The target is an HMA domain-containing protein from Actinomycetes.

Target sequence: MGQIVTVQVEGMDCAACGRRLQKVLGRLDGVGAVEADHATGAVRVRFDAGRVDAEALAQLAAEWVEQAGFTVTGTDIGGKEVRS

Starting minibinder sequence: SMSKEEIFAYVKEHAKELDRVFRENPEEIIRAFREAMIAAGAPEGARAFSDERLRNMSIWELFILFDAYVDDDDPASDEAMRAFYAAVMRKRQ

Backbone model:
């Protein structure tokens, strides 16, 4: 069962930029999937809440986004992902 | 030969030692990083960061950024990552 952190990003203005963020964030501990939408700037990070703390992951993801050359404008820690 | 995942696992586990290697050989490792980017067909990644910016990164960050700029579907990217990894390992001596 996964939980989602959403990172809002500026500067992600093409598909290749989205793919870069997906690859960077996919290397973080506990992360199962990353979906970046360059049209909206939203990066959704699905992770195993049993392995990592959601707040810690949100901070780490934001740090990596900025290290990769983009700007974080917000983060949101959603509830658990439910397939419905 | 090592897979991408085996390279990442090794680099993560040995990050301190490899960071020391990077600090002792910054120009050669940065050159190897840029050359591997070009060989992988990602010249924009070779130009994306200044030497000063790259010098201030950890070795782990260099591998993550390399992987982020290359095409997973291109076998040249795997070969280029192994070449960059080999260049780093050659300096560990």
């Amino acid at each position: 069962m996964g939980q989602i952190v959403t990172v809002q990003v500026e500067g992600m203005d093409c598909a290749a930029c989205g793919r870069r963020l997906q690859k960077v964030l996919g290397r973080l501990d506990g992360v199962g999937a990353v979906e970046a939408d360059h049209a909206t700037g939203a990066v959704r990070v699905r992770f195993d809440a049993g392995r990592v703390d959601a707040e810690a992951l949100a901070q780490l993801a934001a740090e990596w986004v900025e290290q990769a050359g983009f700007t974080v404008t917000g983060t949101d820690i959603g509830g658990k992902e439910v397939r419905s | 030969s090592m897979s991408k995942e085996e390279i990442f696992a090794y680099v993560k586990e040995h990050a301190k030692e490899l960071d020391r290697v990077f600090r002792e050989n910054p120009e050669e490792i940065i050159r190897a990083f840029r050359e591997a980017m070009i060989a992988a067909g990602a010249p924009e990644g070779a130009r994306a960061f200044s030497d000063e910016r790259l010098r201030n990164m950890s070795i782990w960050e260099l591998f993550i950024l390399f992987d982020a700029y290359v095409d997973d579907d291109d076998p040249a990217s795997d070969e280029a990552m192994r070449a960059f990894y080999a260049a780093v390992m050659r300096k560990r001596q």

All structures and binding effects described here are computed predictions, and none comes from an experiment.

## Design 1: Leu65→Met

The substitution Leu65→Met, in binder helix 5, improves predicted binding. Leucine only grazes target Ala68, whereas methionine rests against target Val24, Gln67 and Ala68. Binder Glu61 also gains a hydrogen bond to target Trp64. The longer, unbranched side chain probably reaches a largely nonpolar patch that leucine cannot fill. This design becomes the parent sequence.

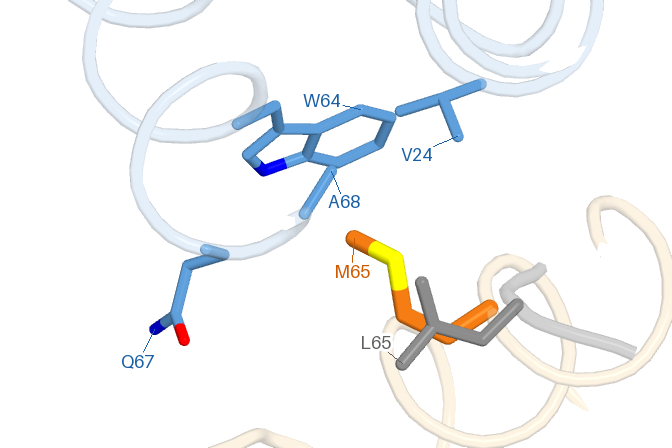
Leu65→Met, with the old side chain in gray, the new one in orange, and target Val24, Trp64, Gln67 and Ala68 in blue. Here and below, any dashes link polar atoms that lie close in one sampled model; the discussion ignores those that don't recur across predictions.

## Design 2: Ile64→Gln and Tyr69→Ala

With Ile64→Gln and Tyr69→Ala, both in helix 5, the design ranks far worse. In the parent sequence, Ile64 sits against target Val24, Arg27 and Trp64, and Tyr69 lies along target Arg20. The variant cannot be placed reliably on the target. A polar amide in a greasy site and the loss of an aromatic ring are both plausible causes.

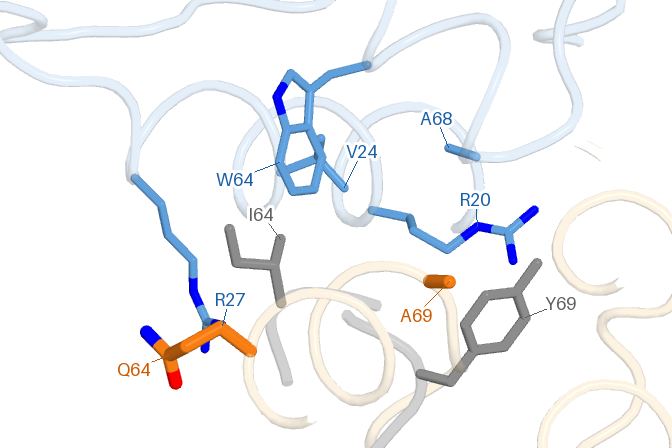
Ile64→Gln and Tyr69→Ala beside target Arg20, Val24, Arg27, Trp64 and Ala68.

## Design 3: Trp60→Tyr

Trp60→Tyr, in helix 5, leaves predicted binding essentially unchanged. The tryptophan leans on target Trp64, while the smaller tyrosine just brushes target Arg27. Binder Glu61 loses its hydrogen bond, but binder Met57 now meets target Gln67 and Met65 meets target Trp64. These gains and losses may cancel. The parent sequence is kept.

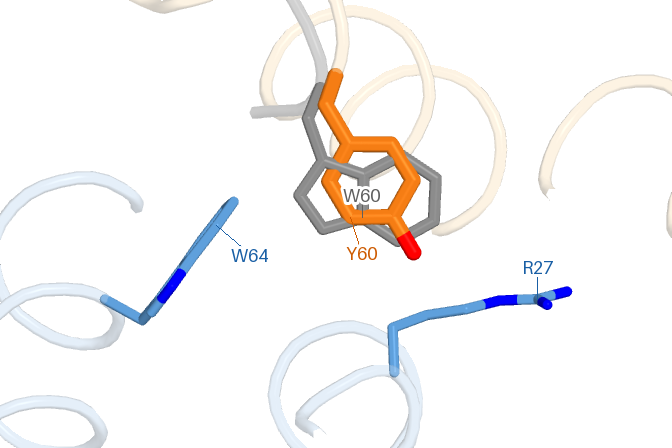
Trp60→Tyr beside target Arg27 and Trp64.

## Design 4: Trp60→Phe and Glu61→Asp

Combining Trp60→Phe with Glu61→Asp in helix 5 gives a design that ranks worse. Both original residues touch target Trp64. Phenylalanine makes no lasting contact with the target, and the shorter aspartate hydrogen-bonds to target Gln67 instead. Binder Met65 also loses its contact with Gln67. Leaving the target's tryptophan less covered may explain the decline.

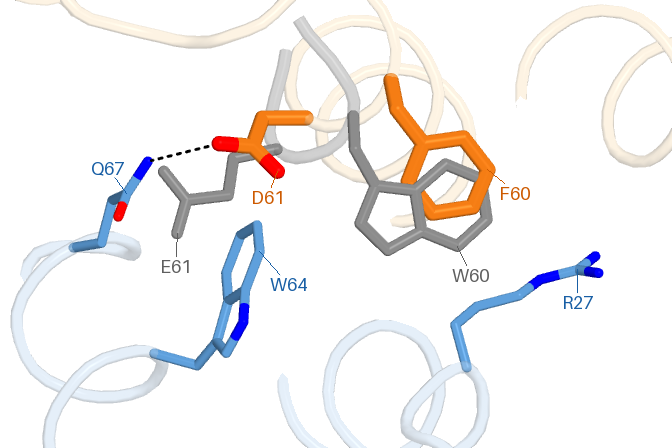
Trp60→Phe and Glu61→Asp with target Arg27, Trp64 and Gln67.

## Design 5: Glu5→Lys and Phe8→Asp

Predicted binding is reduced by Glu5→Lys and Phe8→Asp, both in helix 1. The parent sequence holds target Arg27 with a salt bridge from Glu5 and the ring of Phe8. Lys5, now matching the arginine's charge, has no stable contact, and Asp8 takes over the salt bridge. Binder Asp67 and Met65 gain some packing, but Met65 loses target Val24 and binder Phe49 loses target Ala68. The relocated salt bridge may compensate only in part.

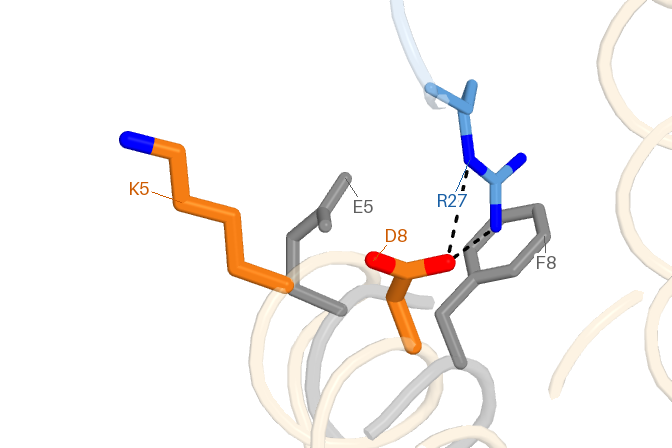
Glu5→Lys and Phe8→Asp around target Arg27.

## Design 6: Glu5→Asp

On its own, Glu5→Asp ranks worse. Aspartate keeps the negative charge but is one methylene shorter, and the salt bridge to target Arg27 dwindles to a glancing contact. Binder Arg53 gains a hydrogen bond to the backbone of target Gln67, while binder Phe49 and Glu61 lose interactions. Glutamate's extra reach probably makes the bridge easier to form.

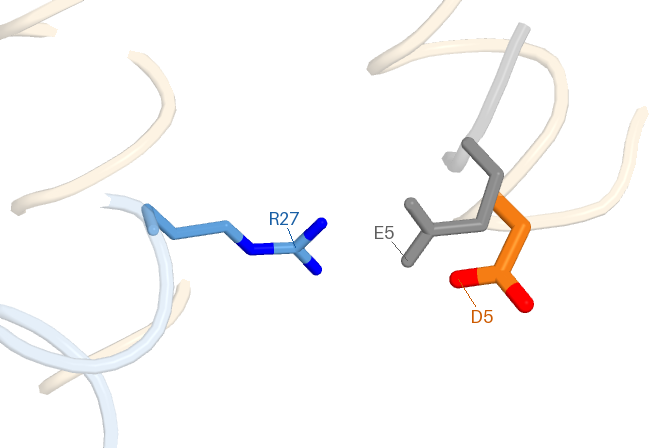
Glu5→Asp next to target Arg27.

## Design 7: Lys12→Met and Ile64→Met

Lys12→Met in helix 1, together with Ile64→Met in helix 5, sharply reduces predicted binding. No dependable binding arrangement emerges. Methionine cannot reproduce the salt bridge from Lys12 to target Asp29, and at position 64 it puts a long, flexible chain where a compact one met target Val24, Arg27 and Trp64. Either substitution could be responsible.

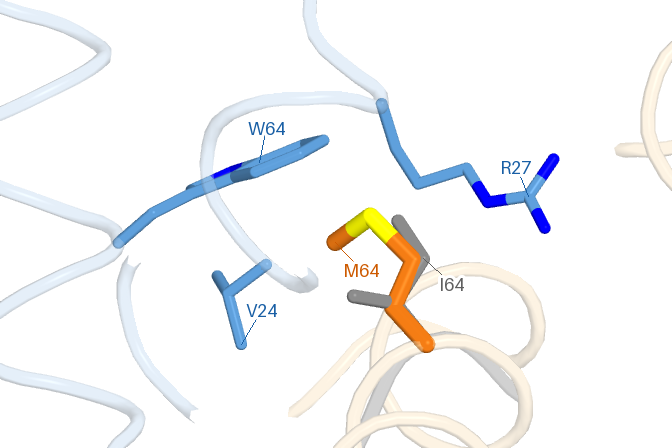
Ile64→Met, with the variant overlaid on the earlier design's pose, beside target Val24, Arg27 and Trp64.

## Design 8: Phe8→Arg and Ala68→Val

The design carrying Phe8→Arg in helix 1 and Ala68→Val in helix 5 ranks much worse. Its position on the target is uncertain, so we can reason only from the old contacts. Arg8 would bring a positive charge to the spot where phenylalanine meets target Arg27. Valine may crowd target Arg20, which lies against the binder's small Ala68.

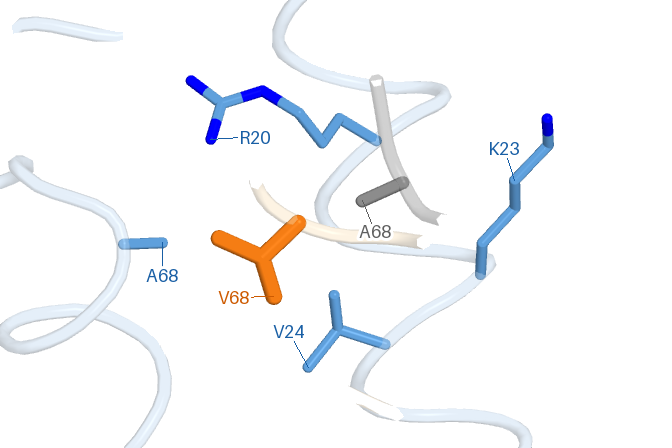
Binder Ala68→Val with target Arg20, Lys23, Val24 and Ala68.

## Design 9: Glu5→Leu

Predicted binding is greatly reduced by Glu5→Leu. Leucine cannot form the salt bridge to target Arg27, and the prediction no longer settles on a trustworthy complex. Since this is the only substitution, it suggests that an acid on helix 1 matters, perhaps all the more because binder Lys4 puts another positive charge near that arginine.

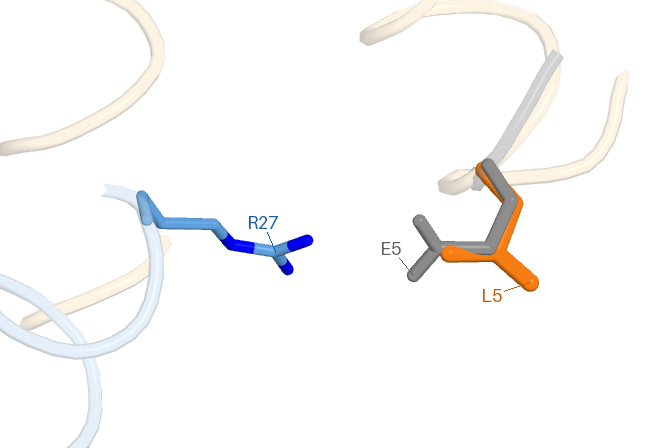
Glu5→Leu beside target Arg27.

## Design 10: Trp60→Tyr and Glu61→Gln

Pairing Trp60→Tyr with Glu61→Gln produces a design that ranks better. The close contacts of both residues with target Trp64 become light ones, with Tyr60 also skimming target Arg27 and Gln61 skimming target Gln67. That glutamine gains a backbone hydrogen bond with binder Asn56 and a contact with binder Met57.

Tyr60 alone makes no appreciable difference in design 3, so the gain points to Gln61, at least alongside tyrosine. A neutral amide may be easier than a charged carboxylate to shield from water here. Both substitutions enter the parent sequence.

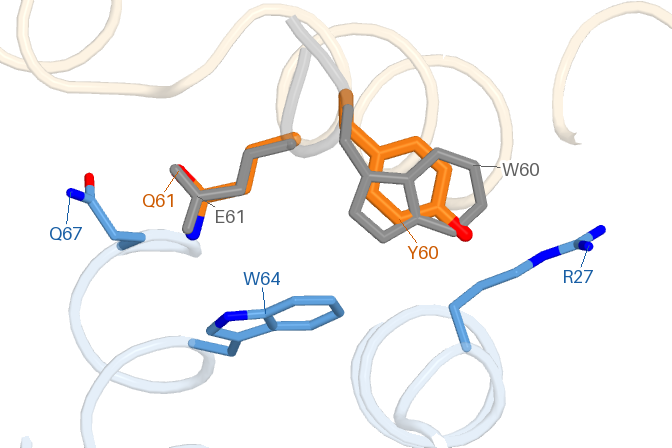
Trp60→Tyr and Glu61→Gln with target Arg27, Trp64 and Gln67.

## Design 11: Glu5→Asp and Tyr60→Leu

With Glu5→Asp and Tyr60→Leu, predicted binding is strongly reduced. This time Asp5 keeps the salt bridge to target Arg27, and both Leu60 and binder Gln61 sit against target Trp64. Binder Asn56 loses its hydrogen bond to target Gln67, but the contacts do not readily explain so large a drop. Asp5 is already unfavorable in design 6, so leucine cannot take all the blame.

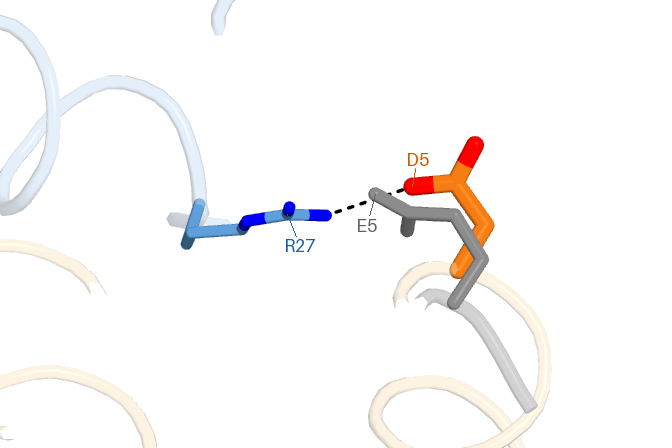
Glu5→Asp facing target Arg27.

## Design 12: Ile64→Val and Asp78→Pro

Ile64→Val in helix 5 and Asp78→Pro in helix 6 together improve predicted binding. Valine keeps isoleucine's contacts with target Val24, Arg27 and Trp64, and binder Gln61 settles against that tryptophan. Neither residue at position 78 engages the target consistently. The smaller valine may allow a closer fit, or proline may stiffen the binder locally; their effects cannot be separated. The parent sequence now includes both.

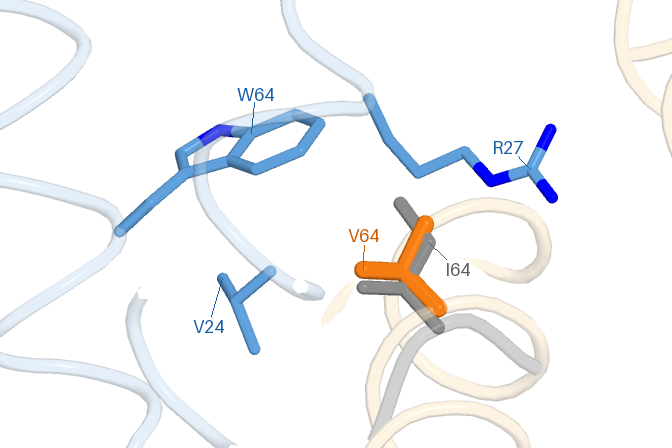
Ile64→Val among target Val24, Arg27 and Trp64.

## Design 13: Arg53→Tyr

Arg53→Tyr, in helix 4, ranks far worse. Arginine hydrogen-bonds to the backbone of target Glu66. Tyrosine does so too, and also lies against target Gln67 and bonds to its backbone. Binder Gln61 gains a hydrogen bond to Gln67 but loses target Trp64, while binder Asn56 loses its hydrogen bond and Met65 loses target Val24. The ring may gain its local contacts at the expense of the nonpolar center, so a substitution has to be judged across the whole interface.

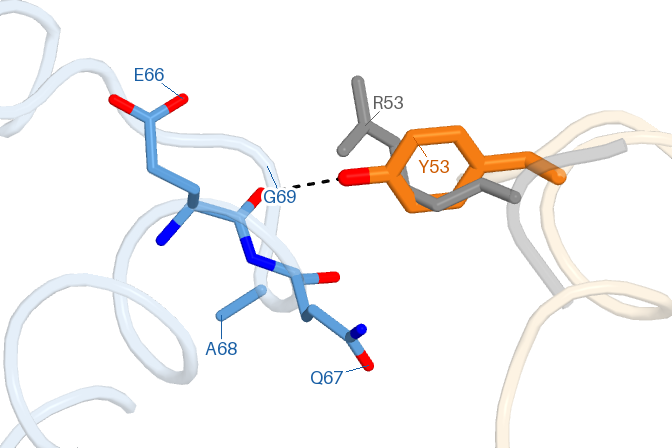
Arg53→Tyr near target Glu66, Gln67, Ala68 and Gly69.

## Design 14: Met57→Leu and Tyr60→Asn

A large reduction in predicted binding follows Met57→Leu, in the loop before helix 5, and Tyr60→Asn. In the current parent sequence, Met57 rests on target Gln67 and Tyr60 on target Trp64. The variant yields no reliable complex. Branched leucine may lack methionine's reach, and small, polar asparagine offers little surface to a tryptophan, though neither idea is tested separately.

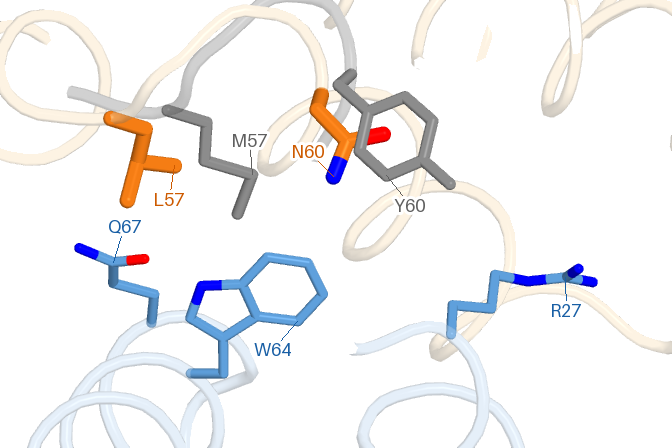
Met57→Leu and Tyr60→Asn with target Arg27, Trp64 and Gln67.

## Design 15: Val64→Leu and Asp72→Trp

Val64→Leu and Asp72→Trp, the latter in the loop after helix 5, make the design rank much worse. How it would sit on the target is unresolved. Tryptophan removes the salt bridge from Asp72 to target Lys23. Leucine branches farther from the backbone than valine and may fit poorly among target Val24, Arg27 and Trp64. Either could account for the result.

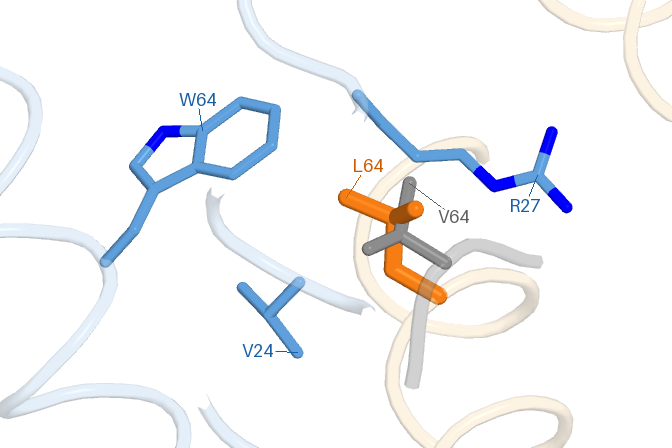
Val64→Leu beside target Val24, Arg27 and Trp64.

## Design 16: Phe8→Gln

Phe8→Gln greatly reduces predicted binding. Glutamine makes only faint contact with target Arg27, and binder Glu5 loses its salt bridge to that residue. Binder Lys4 now lies near target Lys23 rather than Arg27, trading one like-charge neighbor for another. The flat ring of phenylalanine probably supports the arginine and helps keep it within reach of Glu5.

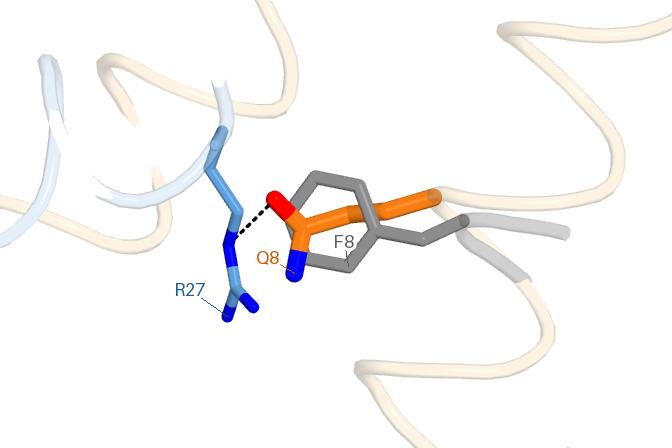
Phe8→Gln next to target Arg27.

## What the target wants from a binder

The best sequence is design 12, which carries Trp60→Tyr, Glu61→Gln, Ile64→Val, Leu65→Met and Asp78→Pro. It ranks far better than the starting design, and its interface is predicted with confidence.

Final sequence: SMSKEEIFAYVKEHAKELDRVFRENPEEIIRAFREAMIAAGAPEGARAFSDERLRNMSIYQLFVMFDAYVDDDDPASPEAMRAFYAAVMRKRQ

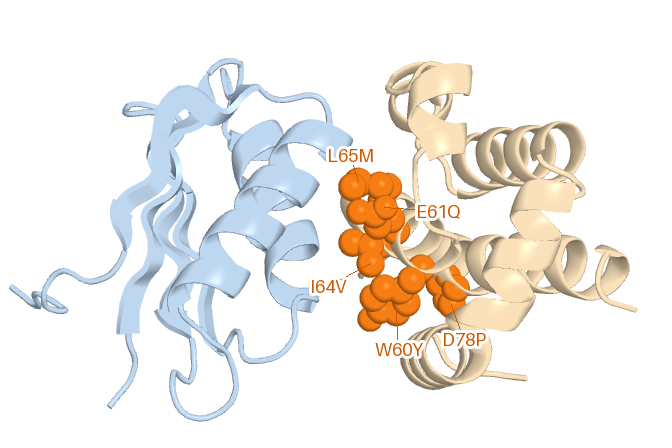
The final complex, with the target in pale blue, the binder in pale orange and side chains that differ from the start as orange spheres.

At the center, the predictions favor well-fitted, uncharged side chains on helix 5. Binder Met65 reaches target Val24, Gln67 and Ala68, while Tyr60 and Gln61 cover target Trp64. Binder position 64 appears to suit a compact, β-branched residue, valine or isoleucine. Designs with glutamine, methionine or leucine there rank far worse, although each carries a second substitution. The same caution applies to the poorer designs with phenylalanine, leucine or asparagine at position 60.

Around this center, the predictions favor complementary charge. Target Arg27 is best served by a glutamate at binder position 5 and an aromatic ring at position 8, with a further salt bridge from binder Asp67. Target Lys23 pairs with binder Asp67 and Asp72, and target Asp29 with binder Lys12. Target Arg20 pairs with binder Glu44 and rests against binder Ala68 and Tyr69. These other contacts persist in the best design, but none is tested alone.

Near target Glu66 and Gln67, the favored arrangement keeps binder Arg53, Asn56 and Met57. The clearest substitutions to avoid, on these predictions, are a shorter acid or a leucine at position 5, glutamine in place of the ring at position 8, and tyrosine at position 53, whose added contacts come with losses at the center.